Design review: a nanobody against a DUF86 domain-containing protein

The surface that the binder covers is built mostly from helices, with a few loop residues at its edge. It mixes greasy side chains (leucine, valine, isoleucine, phenylalanine) with basic ones (arginine, lysine, histidine), plus asparagine and an aspartate. It belongs to a DUF86 domain-containing protein from a marine sediment metagenome, and the sequence below may be only one domain of it. The binder is a nanobody, which meets its target mainly through three loops, CDR1 to CDR3. Structures and binding outcomes alike are computed here; none has been measured.

Target sequence: MAEQKALQKLLEQLEEHLLTIDQMSFTLEELLSSIDIQHLIERRLQLSIEICIDIASHVAAEKKLPGRERAADVFLLLGKHKIIDEKLAEKLARAVGFRNILIHEYAKINHHLVYHYYEQDLDDLRKFAQQIGNKFL

Starting binder sequence: QVQLQESGGGLVQPGGSLRLSCIASGRTSSIYIVGWFRQVPGKERTFVSGILWRSDTPYYVNSVKGRFTISRDRAKNTVYLQMNSLKPEDTAVYYCAAYDYREDYYYWGQGTQVTVSS

This is the structural model for those sequences.
């Protein structure tokens, strides 16, 4: 009950963030020329991926799976234990890589990767939420 | 561990062309992106172009889009940067870099000098 309620709250927070991203509409050119769009989409993507990491860590702990130091490895662990599809687990592990690139000062990630993720890869986060919800709620 | 070896730099006149190569060796299974950064003395390295390792999707900064083309030869594990219509502001040391998303770590090559000058 308490663990299902905590997991449900995390899934609701993720959906709320994804809906705020869905309300945005911009071209690559608009992203490149607007610091406000850059900051807003980057923050929303970062937070969405961080909630996915929190969900994955919660599920791993509830299933008493071994701890992992790297967030990407938590998703791979869920895939290995068939909690989510292995191909989806690999995509979420790479989403951690995208999030880490966003926050690295050296990389000062180009907004082309941000636009690619915004346009083509968000659905992986929705699929993750759906597979977790279906399995545990 | 990934090792990167660049080549192809040199001196060229404005409007000229160069092709940079980066041979990647070692274990590349968790590489997310391979690309090119450049650095002018006294400034930080800045991204130029990259290619997603799984999909071969290319990316460019605006200042080089239309002039530079990144590509990959999977058989040779080599990434190329074709640089056309070179300008003096393209003068820099160009570094190949590979980002490993599981280790959260950039592997870097040694750099190759590109000089665009009359």
């Amino acid at each position: 009950m308490a663990e299902q309620k905590a997991l449900q709250k995390l899934l609701e927070q993720l959906e709320e963030h994804l809906l705020t991203i869905d309300q945005m509409s911009f071209t690559l050119e608009e992203l490149l020329s607007s610091i406000d769009i850059q900051h807003l989409i980057e923050r929303r993507l970062q937070l969405s991926i961080e909630i996915c990491i929190d969900i994955a860590s919660h599920v791993a702990a509830e299933k008493k799976l071994p701890g992992r130091e790297r967030a990407a490895d938590v998703f791979l662990l869920l895939g290995k234990h068939k909690i989510i599809d292995e191909k989806l687990a690999e995509k979420l592990a790479r989403a951690v890589g995208f999030r880490n690139i966003l926050i690295h000062e050296y990389a000062k990630i180009n907004h082309h990767l941000v636009y690619h993720y915004y346009e083509q890869d968000l659905d992986d986060l929705r699929k993750f939420a759906q597979q977790i919800g279906n399995k545990f709620l | 561990q990934v090792q990167l070896q660049e080549s192809g730099g040199g001196l060229v006149q404005p409007g000229g062309s160069l092709r940079l190569s980066c041979i990647a060796s070692g274990r590349t299974s968790s590489i997310y992106i391979v690309g090119w950064f450049r650095q002018v003395p006294g400034k930080e390295r800045t991204f130029v172009s990259g290619i997603l390792w799984r999909s071969d999707t290319p990316y460019y900064v605006n200042s080089v889009k239309g002039r530079f083309t990144i590509s990959r030869d999977r058989a040779k594990n080599t990434v190329y940067l074709q640089m056309n219509s070179l300008k003096p502001e393209d003068t820099a040391v160009y570094y190949c870099a590979a980002y490993d998303y599981r280790e959260d770590y950039y592997y870097w090559g040694q750099g190759t000098q590109v000089t665009v000058s009359s």

Both chains are numbered sequentially, so binder positions don't follow an antibody numbering scheme. In the starting model, binder Tyr32 (CDR1) lies against target Arg94, Phe98 and Ile101. In CDR2, Tyr59 covers target His112, Leu113 and His116, while Arg54 sits beside Arg94, a like charge. In CDR3, Tyr99 and Tyr101 rest on the helices and Arg102 forms a salt bridge with target Asp73. This design is the first baseline.

1. Following the swaps Arg54 to Gln, Glu103 to Thr and Asp104 to Gly, this binder is predicted to bind the target more weakly, so the baseline stays. Arg54 had faced the like charge of target Arg94, Glu103 had made a backbone hydrogen bond to Arg70, and Asp104 had touched Asn100 and hydrogen-bonded to His104. The variant's own contacts can't be read with confidence. Glycine has no side chain to replace those Asp104 contacts, which may contribute to the loss.

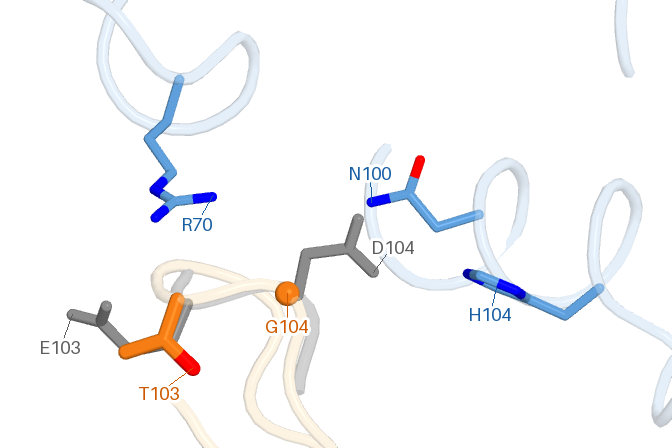
Close-up of Asp104 to Gly and Glu103 to Thr, with the old side chains gray, the new ones orange and target residues Arg70, Asn100 and His104 blue. These views use one predicted model apiece and draw its polar contacts as dashes; the text follows the consensus of the predictions, so the two can differ.

2. The interface with the target after the CDR3 swaps Arg102 to Leu, Glu103 to Gln and Asp104 to Glu is plausibly less stable, and the baseline is unchanged. Arg102 had paired with target Asp73 and lain against Leu76; its neighbors had engaged Arg70, Asn100 and His104. No reliable new pose emerges. Leucine can't carry the positive charge that answers Asp73, a likely cost, though the three swaps aren't separated.

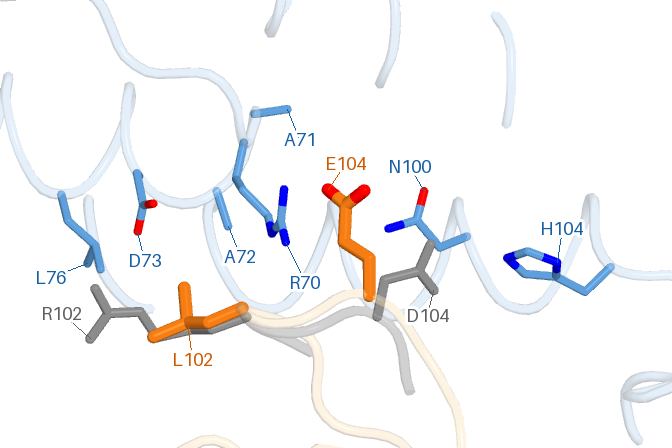
Close-up of Arg102 to Leu and Asp104 to Glu, with target residues including Arg70, Asp73, Leu76, Asn100 and His104.

3. The swaps Arg54 to Glu, Ser55 to Asp and Tyr59 to Phe in the binder, all in CDR2, are expected to raise affinity for the target by a large margin, and the variant becomes the baseline. Glu54 still lies on target Arg94 but now forms a salt bridge with it, where Arg54 had set like charges together. Phe59 keeps the contacts of Tyr59 with His112, Leu113 and His116. Asp55 only grazes His116, which Thr57 now also covers. The charge reversal at 54 probably helps, but the trial doesn't isolate it.

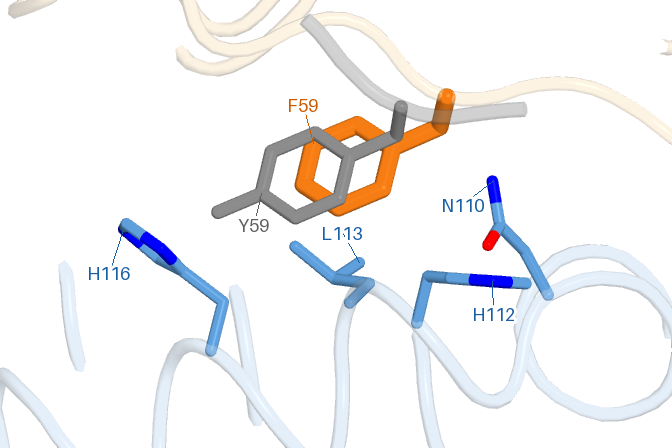
Close-up of Tyr59 to Phe, with target residues Asn110, His112, Leu113 and His116.

4. Introduced into this binder, the swaps Tyr32 to Lys, Gly50 to Tyr and Tyr106 to Val are a predicted large setback for binding, and the baseline stays. Tyr32 had spread over target Arg94, Phe98 and Ile101. Gly50 (CDR2) had no steady contact, and Tyr106 (CDR3) made only light ones with Ile101, His104 and Tyr106 of the target. The new contacts remain unresolved. Lysine lacks the aromatic ring that covered the Phe98 and Ile101 patch, which may be part of the problem.

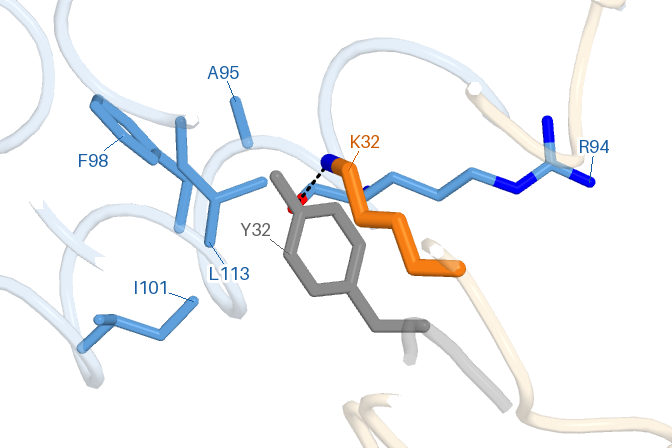
Close-up of Tyr32 to Lys, with target residues including Arg94, Phe98, Ile101 and Leu113.

5. Following the swaps Tyr32 to His, Leu52 to Ile and Phe59 to Tyr, this binder is predicted to bind the target much more weakly, so the baseline stays. Tyr32 had covered Arg94, Phe98 and Ile101; Leu52 (CDR2) had lightly touched Leu113 and His116; Phe59 had covered His112, Leu113 and His116. The model gives no dependable view of the replacements. Histidine is smaller and more polar than tyrosine, so it may cover the greasy patch less well, but any of the three could be responsible.

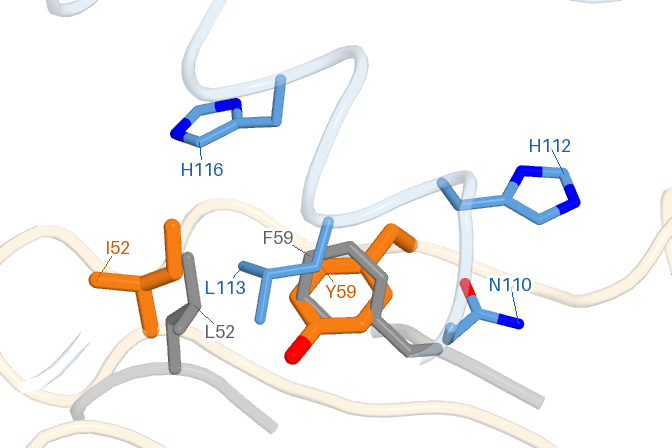
Close-up of Phe59 to Tyr and Leu52 to Ile, with target residues Asn110, His112, Leu113 and His116.

6. The interface with the target after the CDR3 swaps Asp104 to Leu and Tyr105 to Lys is plausibly more stable, and this variant becomes the baseline. Asp104 had rested on target Asn100; Leu104 keeps that contact and adds Val96. Position 105 has no steady contact before or after. Elsewhere, Arg102 loses its packing on Leu76 and comes near the like charge of Arg70. The added greasy contact with Val96 is a reasonable explanation for the gain, though Lys105 can't be ruled out.

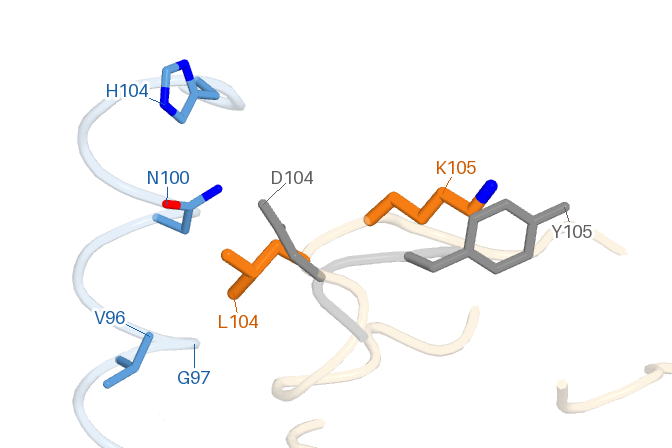
Close-up of Asp104 to Leu and Tyr105 to Lys, with target residues Val96, Gly97, Asn100 and His104.

7. The swaps Val34 to Met, Thr57 to Ser and Tyr99 to Phe in the binder are expected to leave affinity for the target about where it was, and the baseline isn't replaced. Position 34 (CDR1) has no steady contact either way. Ser57 (CDR2) touches His116 more lightly than Thr57 did. Phe99 (CDR3) stays on Gly97, Asn100 and Ile101 but gives up the tyrosine's hydrogen bond to Asn100. That bond therefore seems dispensable, unless another change offsets its loss.

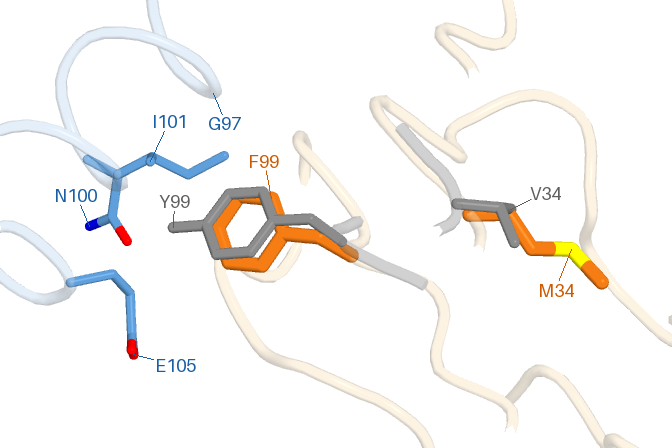
Close-up of Tyr99 to Phe and Val34 to Met, with target residues Gly97, Asn100, Ile101 and Glu105.

8. Introduced into this binder, the swaps Leu52 to Tyr, Glu54 to Asp and Tyr99 to Trp are a predicted large setback for binding, and the baseline stays. Leu52 had made light contact with Leu113 and His116, Glu54 had paired with Arg94, and Tyr99 had sat on Gly97 and Ile101 with a hydrogen bond to Asn100. Their replacements have no trustworthy placement. Aspartate keeps the negative charge but is shorter, so it may reach Arg94 less well; the two larger aromatics are equally open to suspicion.

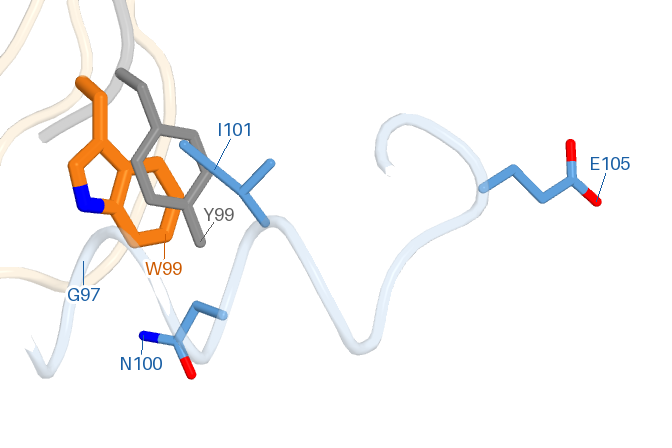
Close-up of Tyr99 to Trp, with target residues Gly97, Asn100, Ile101 and Glu105.

9. Following the swaps Phe59 to Tyr and Leu104 to Asp, this binder is predicted to bind the target much more weakly, so the baseline stays. Here the contacts are legible. Tyr59 keeps His112, Leu113 and His116 and even gains a hydrogen bond to His116. Asp104 holds Asn100 and hydrogen-bonds to His104 but loses Val96. Losing that greasy contact may hurt, yet the contacts alone don't account for so large a drop.

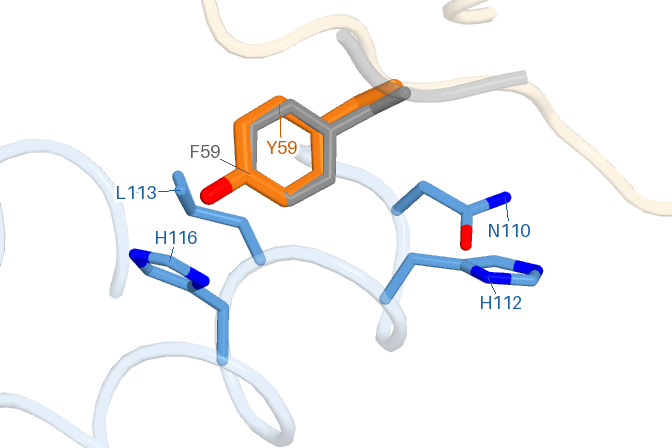
Close-up of Phe59 to Tyr, with target residues Asn110, His112, Leu113 and His116.

10. The interface with the target after the swaps Phe59 to Arg and Tyr101 to Ala is plausibly much less stable, and the baseline stays. Phe59 had covered His112, Leu113 and His116, while Tyr101 (CDR3) had lain across Ala72, Ala93 and Arg94. The variant's contacts are too uncertain to interpret. Alanine is far smaller than tyrosine and would probably leave much of that second patch uncovered, but the charged Arg59 may matter as much.

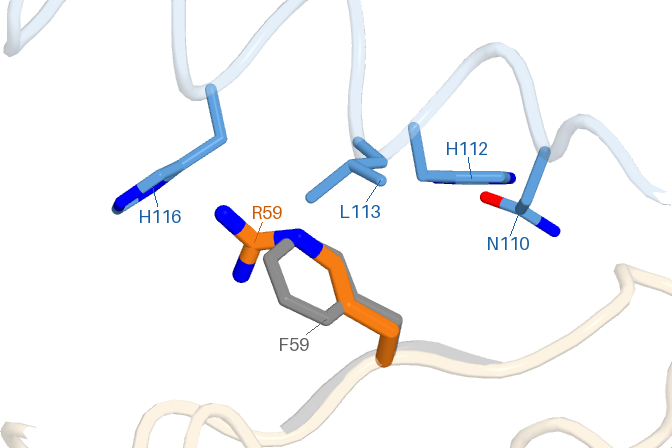
Close-up of Phe59 to Arg, with the variant laid onto the earlier design's pose and target residues Asn110, His112, Leu113 and His116 shown.

11. The CDR2 swaps Leu52 to Val and Phe59 to Lys in the binder are expected to lower affinity for the target greatly, and the baseline stays. Leu52 had only brushed Leu113 and His116, whereas Phe59 had broad contact with His112, Leu113 and His116. The variant yields no settled picture of either residue. Lysine replaces an aromatic ring with a flexible charged chain, a likely poor match for Leu113, though Val52 shares the trial.

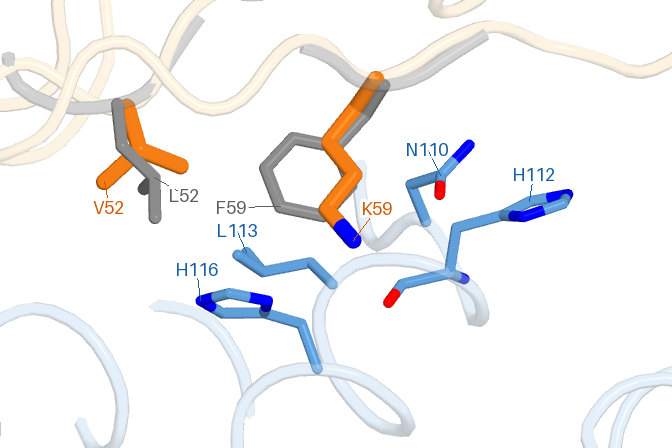
Close-up of Phe59 to Lys and Leu52 to Val, with the variant laid onto the earlier design's pose and target residues Asn110, His112, Leu113 and His116 shown.

12. Introduced into this binder, the CDR3 swaps Tyr99 to Phe, Tyr101 to Phe and Tyr106 to Glu are a predicted improvement for binding, and the variant becomes the baseline. Phe99 keeps Ile101 but loses its steady contact with Gly97 and the hydrogen bond to Asn100. Phe101 retains Ala72, Ala93 and Arg94. Glu106 trades contacts with target Glu105 and Lys108 for a light touch on Tyr106. Nearby, Tyr32 gains Gly97 and binder Phe47 gains Ile109. These mixed changes don't clearly explain the gain.

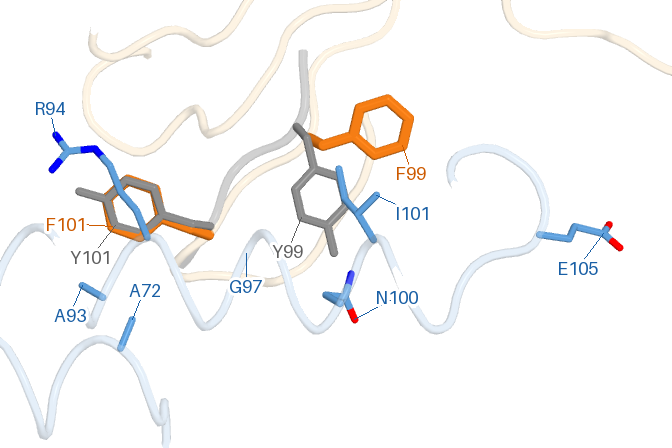
Close-up of Tyr101 to Phe and Tyr99 to Phe, with target residues including Ala72, Ala93, Arg94, Gly97, Asn100 and Ile101.

13. Following the swaps Tyr32 to Val, Leu52 to Gln and Phe59 to Leu, this binder is predicted to bind the target much more weakly, so the baseline stays. Tyr32 had covered Arg94, Gly97, Phe98 and Ile101; Leu52 had lightly touched Leu113 and His116; Phe59 had covered those two and His112. The new arrangement can't be read reliably. Val32 and Leu59 are greasy but not aromatic, which suggests that greasiness alone may not be enough at these positions.

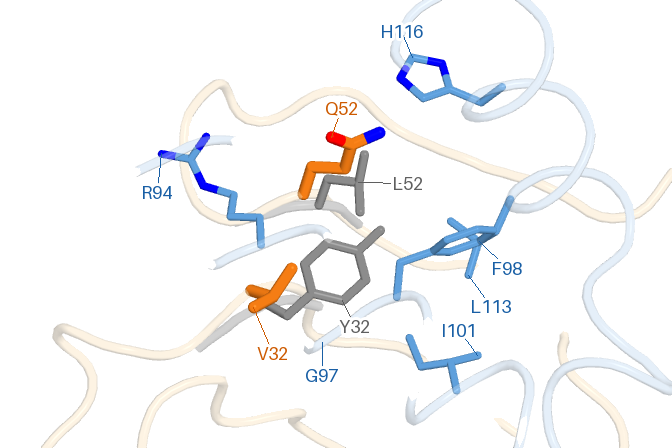
Close-up of Tyr32 to Val and Leu52 to Gln, with target residues Arg94, Gly97, Phe98, Ile101, Leu113 and His116.

14. The interface with the target after the swaps Tyr32 to Leu, Leu52 to Tyr and Glu103 to Tyr is plausibly much less stable, and the baseline stays. Tyr32 had spanned Arg94, Gly97, Phe98 and Ile101, Leu52 had made its light contacts, and Glu103 (CDR3) had formed a salt bridge with target Arg70. What replaces them is unclear. Tyrosine lacks the negative charge that paired with Arg70, one plausible source of the loss among three.

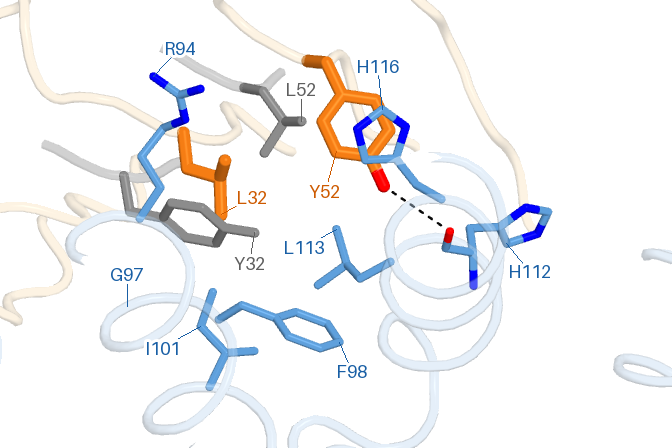
Close-up of Tyr32 to Leu and Leu52 to Tyr, with target residues including Arg94, Phe98, Ile101, His112, Leu113 and His116.

15. The swaps Tyr32 to Leu, Leu52 to Thr and Leu104 to Pro in the binder are expected to lower affinity for the target greatly, and the baseline stays. This time the losses are visible. Leu32 holds Arg94 and Gly97 but not Phe98 or Ile101, Thr52 has no steady contact, and Pro104 gives up Val96 and only skims Arg70 and Asn100. Arg102 regains Leu76. The reduced greasy contact at all three positions fits the outcome without ranking them.

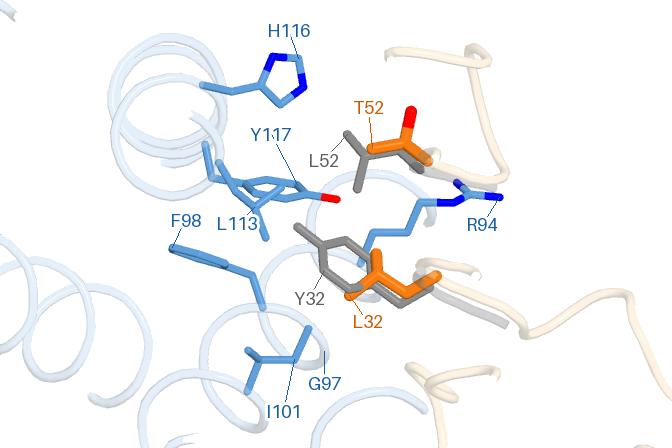
Close-up of Tyr32 to Leu and Leu52 to Thr, with target residues including Arg94, Gly97, Phe98, Ile101, Leu113 and His116.

16. Introduced into this binder, the swaps Tyr32 to Asp, Leu52 to Gly and Thr57 to Ile are a predicted large setback for binding, and the baseline stays. Tyr32 had covered Arg94, Gly97, Phe98 and Ile101, while Leu52 and Thr57 had touched the Leu113 and His116 area lightly. No firm contacts can be assigned to the variant. Asp32 could in principle attract Arg94, but it is small and charged, probably a poor cover for Phe98 and Ile101.

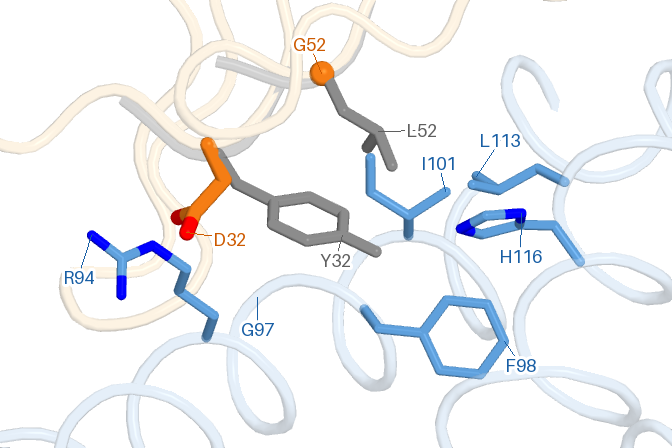
Close-up of Tyr32 to Asp and Leu52 to Gly, with the variant laid onto the earlier design's pose and target residues including Arg94, Phe98, Ile101, Leu113 and His116 shown.

The best design overall is the baseline set in trial 12. It is predicted to bind much more strongly than the starting design, through an interface modelled with confidence.

Final binder sequence: QVQLQESGGGLVQPGGSLRLSCIASGRTSSIYIVGWFRQVPGKERTFVSGILWEDDTPFYVNSVKGRFTISRDRAKNTVYLQMNSLKPEDTAVYYCAAFDFRELKEYWGQGTQVTVSS

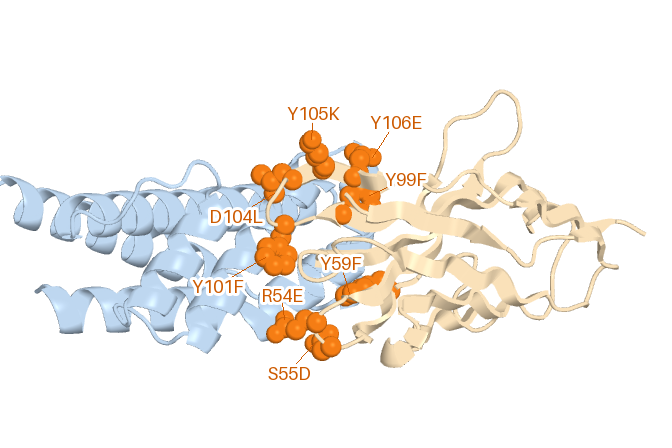
The whole final complex, with the target pale blue, the binder pale orange and the side chains that differ from the start as orange spheres.

What this target wants from a binder, as far as the predictions favor anything, is aromatic cover over its greasy patches and charges placed opposite its own. Keep Tyr32 on Arg94, Gly97, Phe98 and Ile101: lysine, histidine, valine, leucine and aspartate all came with large predicted losses, though always alongside other swaps. At 59, favor phenylalanine over His112, Leu113 and His116; trials with tyrosine, arginine, lysine or leucine in its place fared much worse. Leu52 touches the target lightly, yet every trial that replaced it lost heavily, so leave it alone until a single swap tests it.

In CDR3, phenylalanine suits 99 and 101, while trials with Trp99 or Ala101 did poorly. Leucine is the favored choice at 104, where it meets Val96 and Asn100; glycine, glutamate, aspartate and proline all appeared in losing trials.

For charge, glutamate at 54 is favored near Arg94 and, in the final model, forms a salt bridge with Lys91. Arginine there places like charges together, and neither glutamine nor the shorter aspartate came with a gain. Keep Arg102 for Asp73 and Glu103 for Arg70, since the trials that removed them were predicted to be weaker. Asp55, Lys105 and Glu106 belong to the best design, but their separate contributions are unknown. Because the swaps came in groups, these are preferences to test one at a time.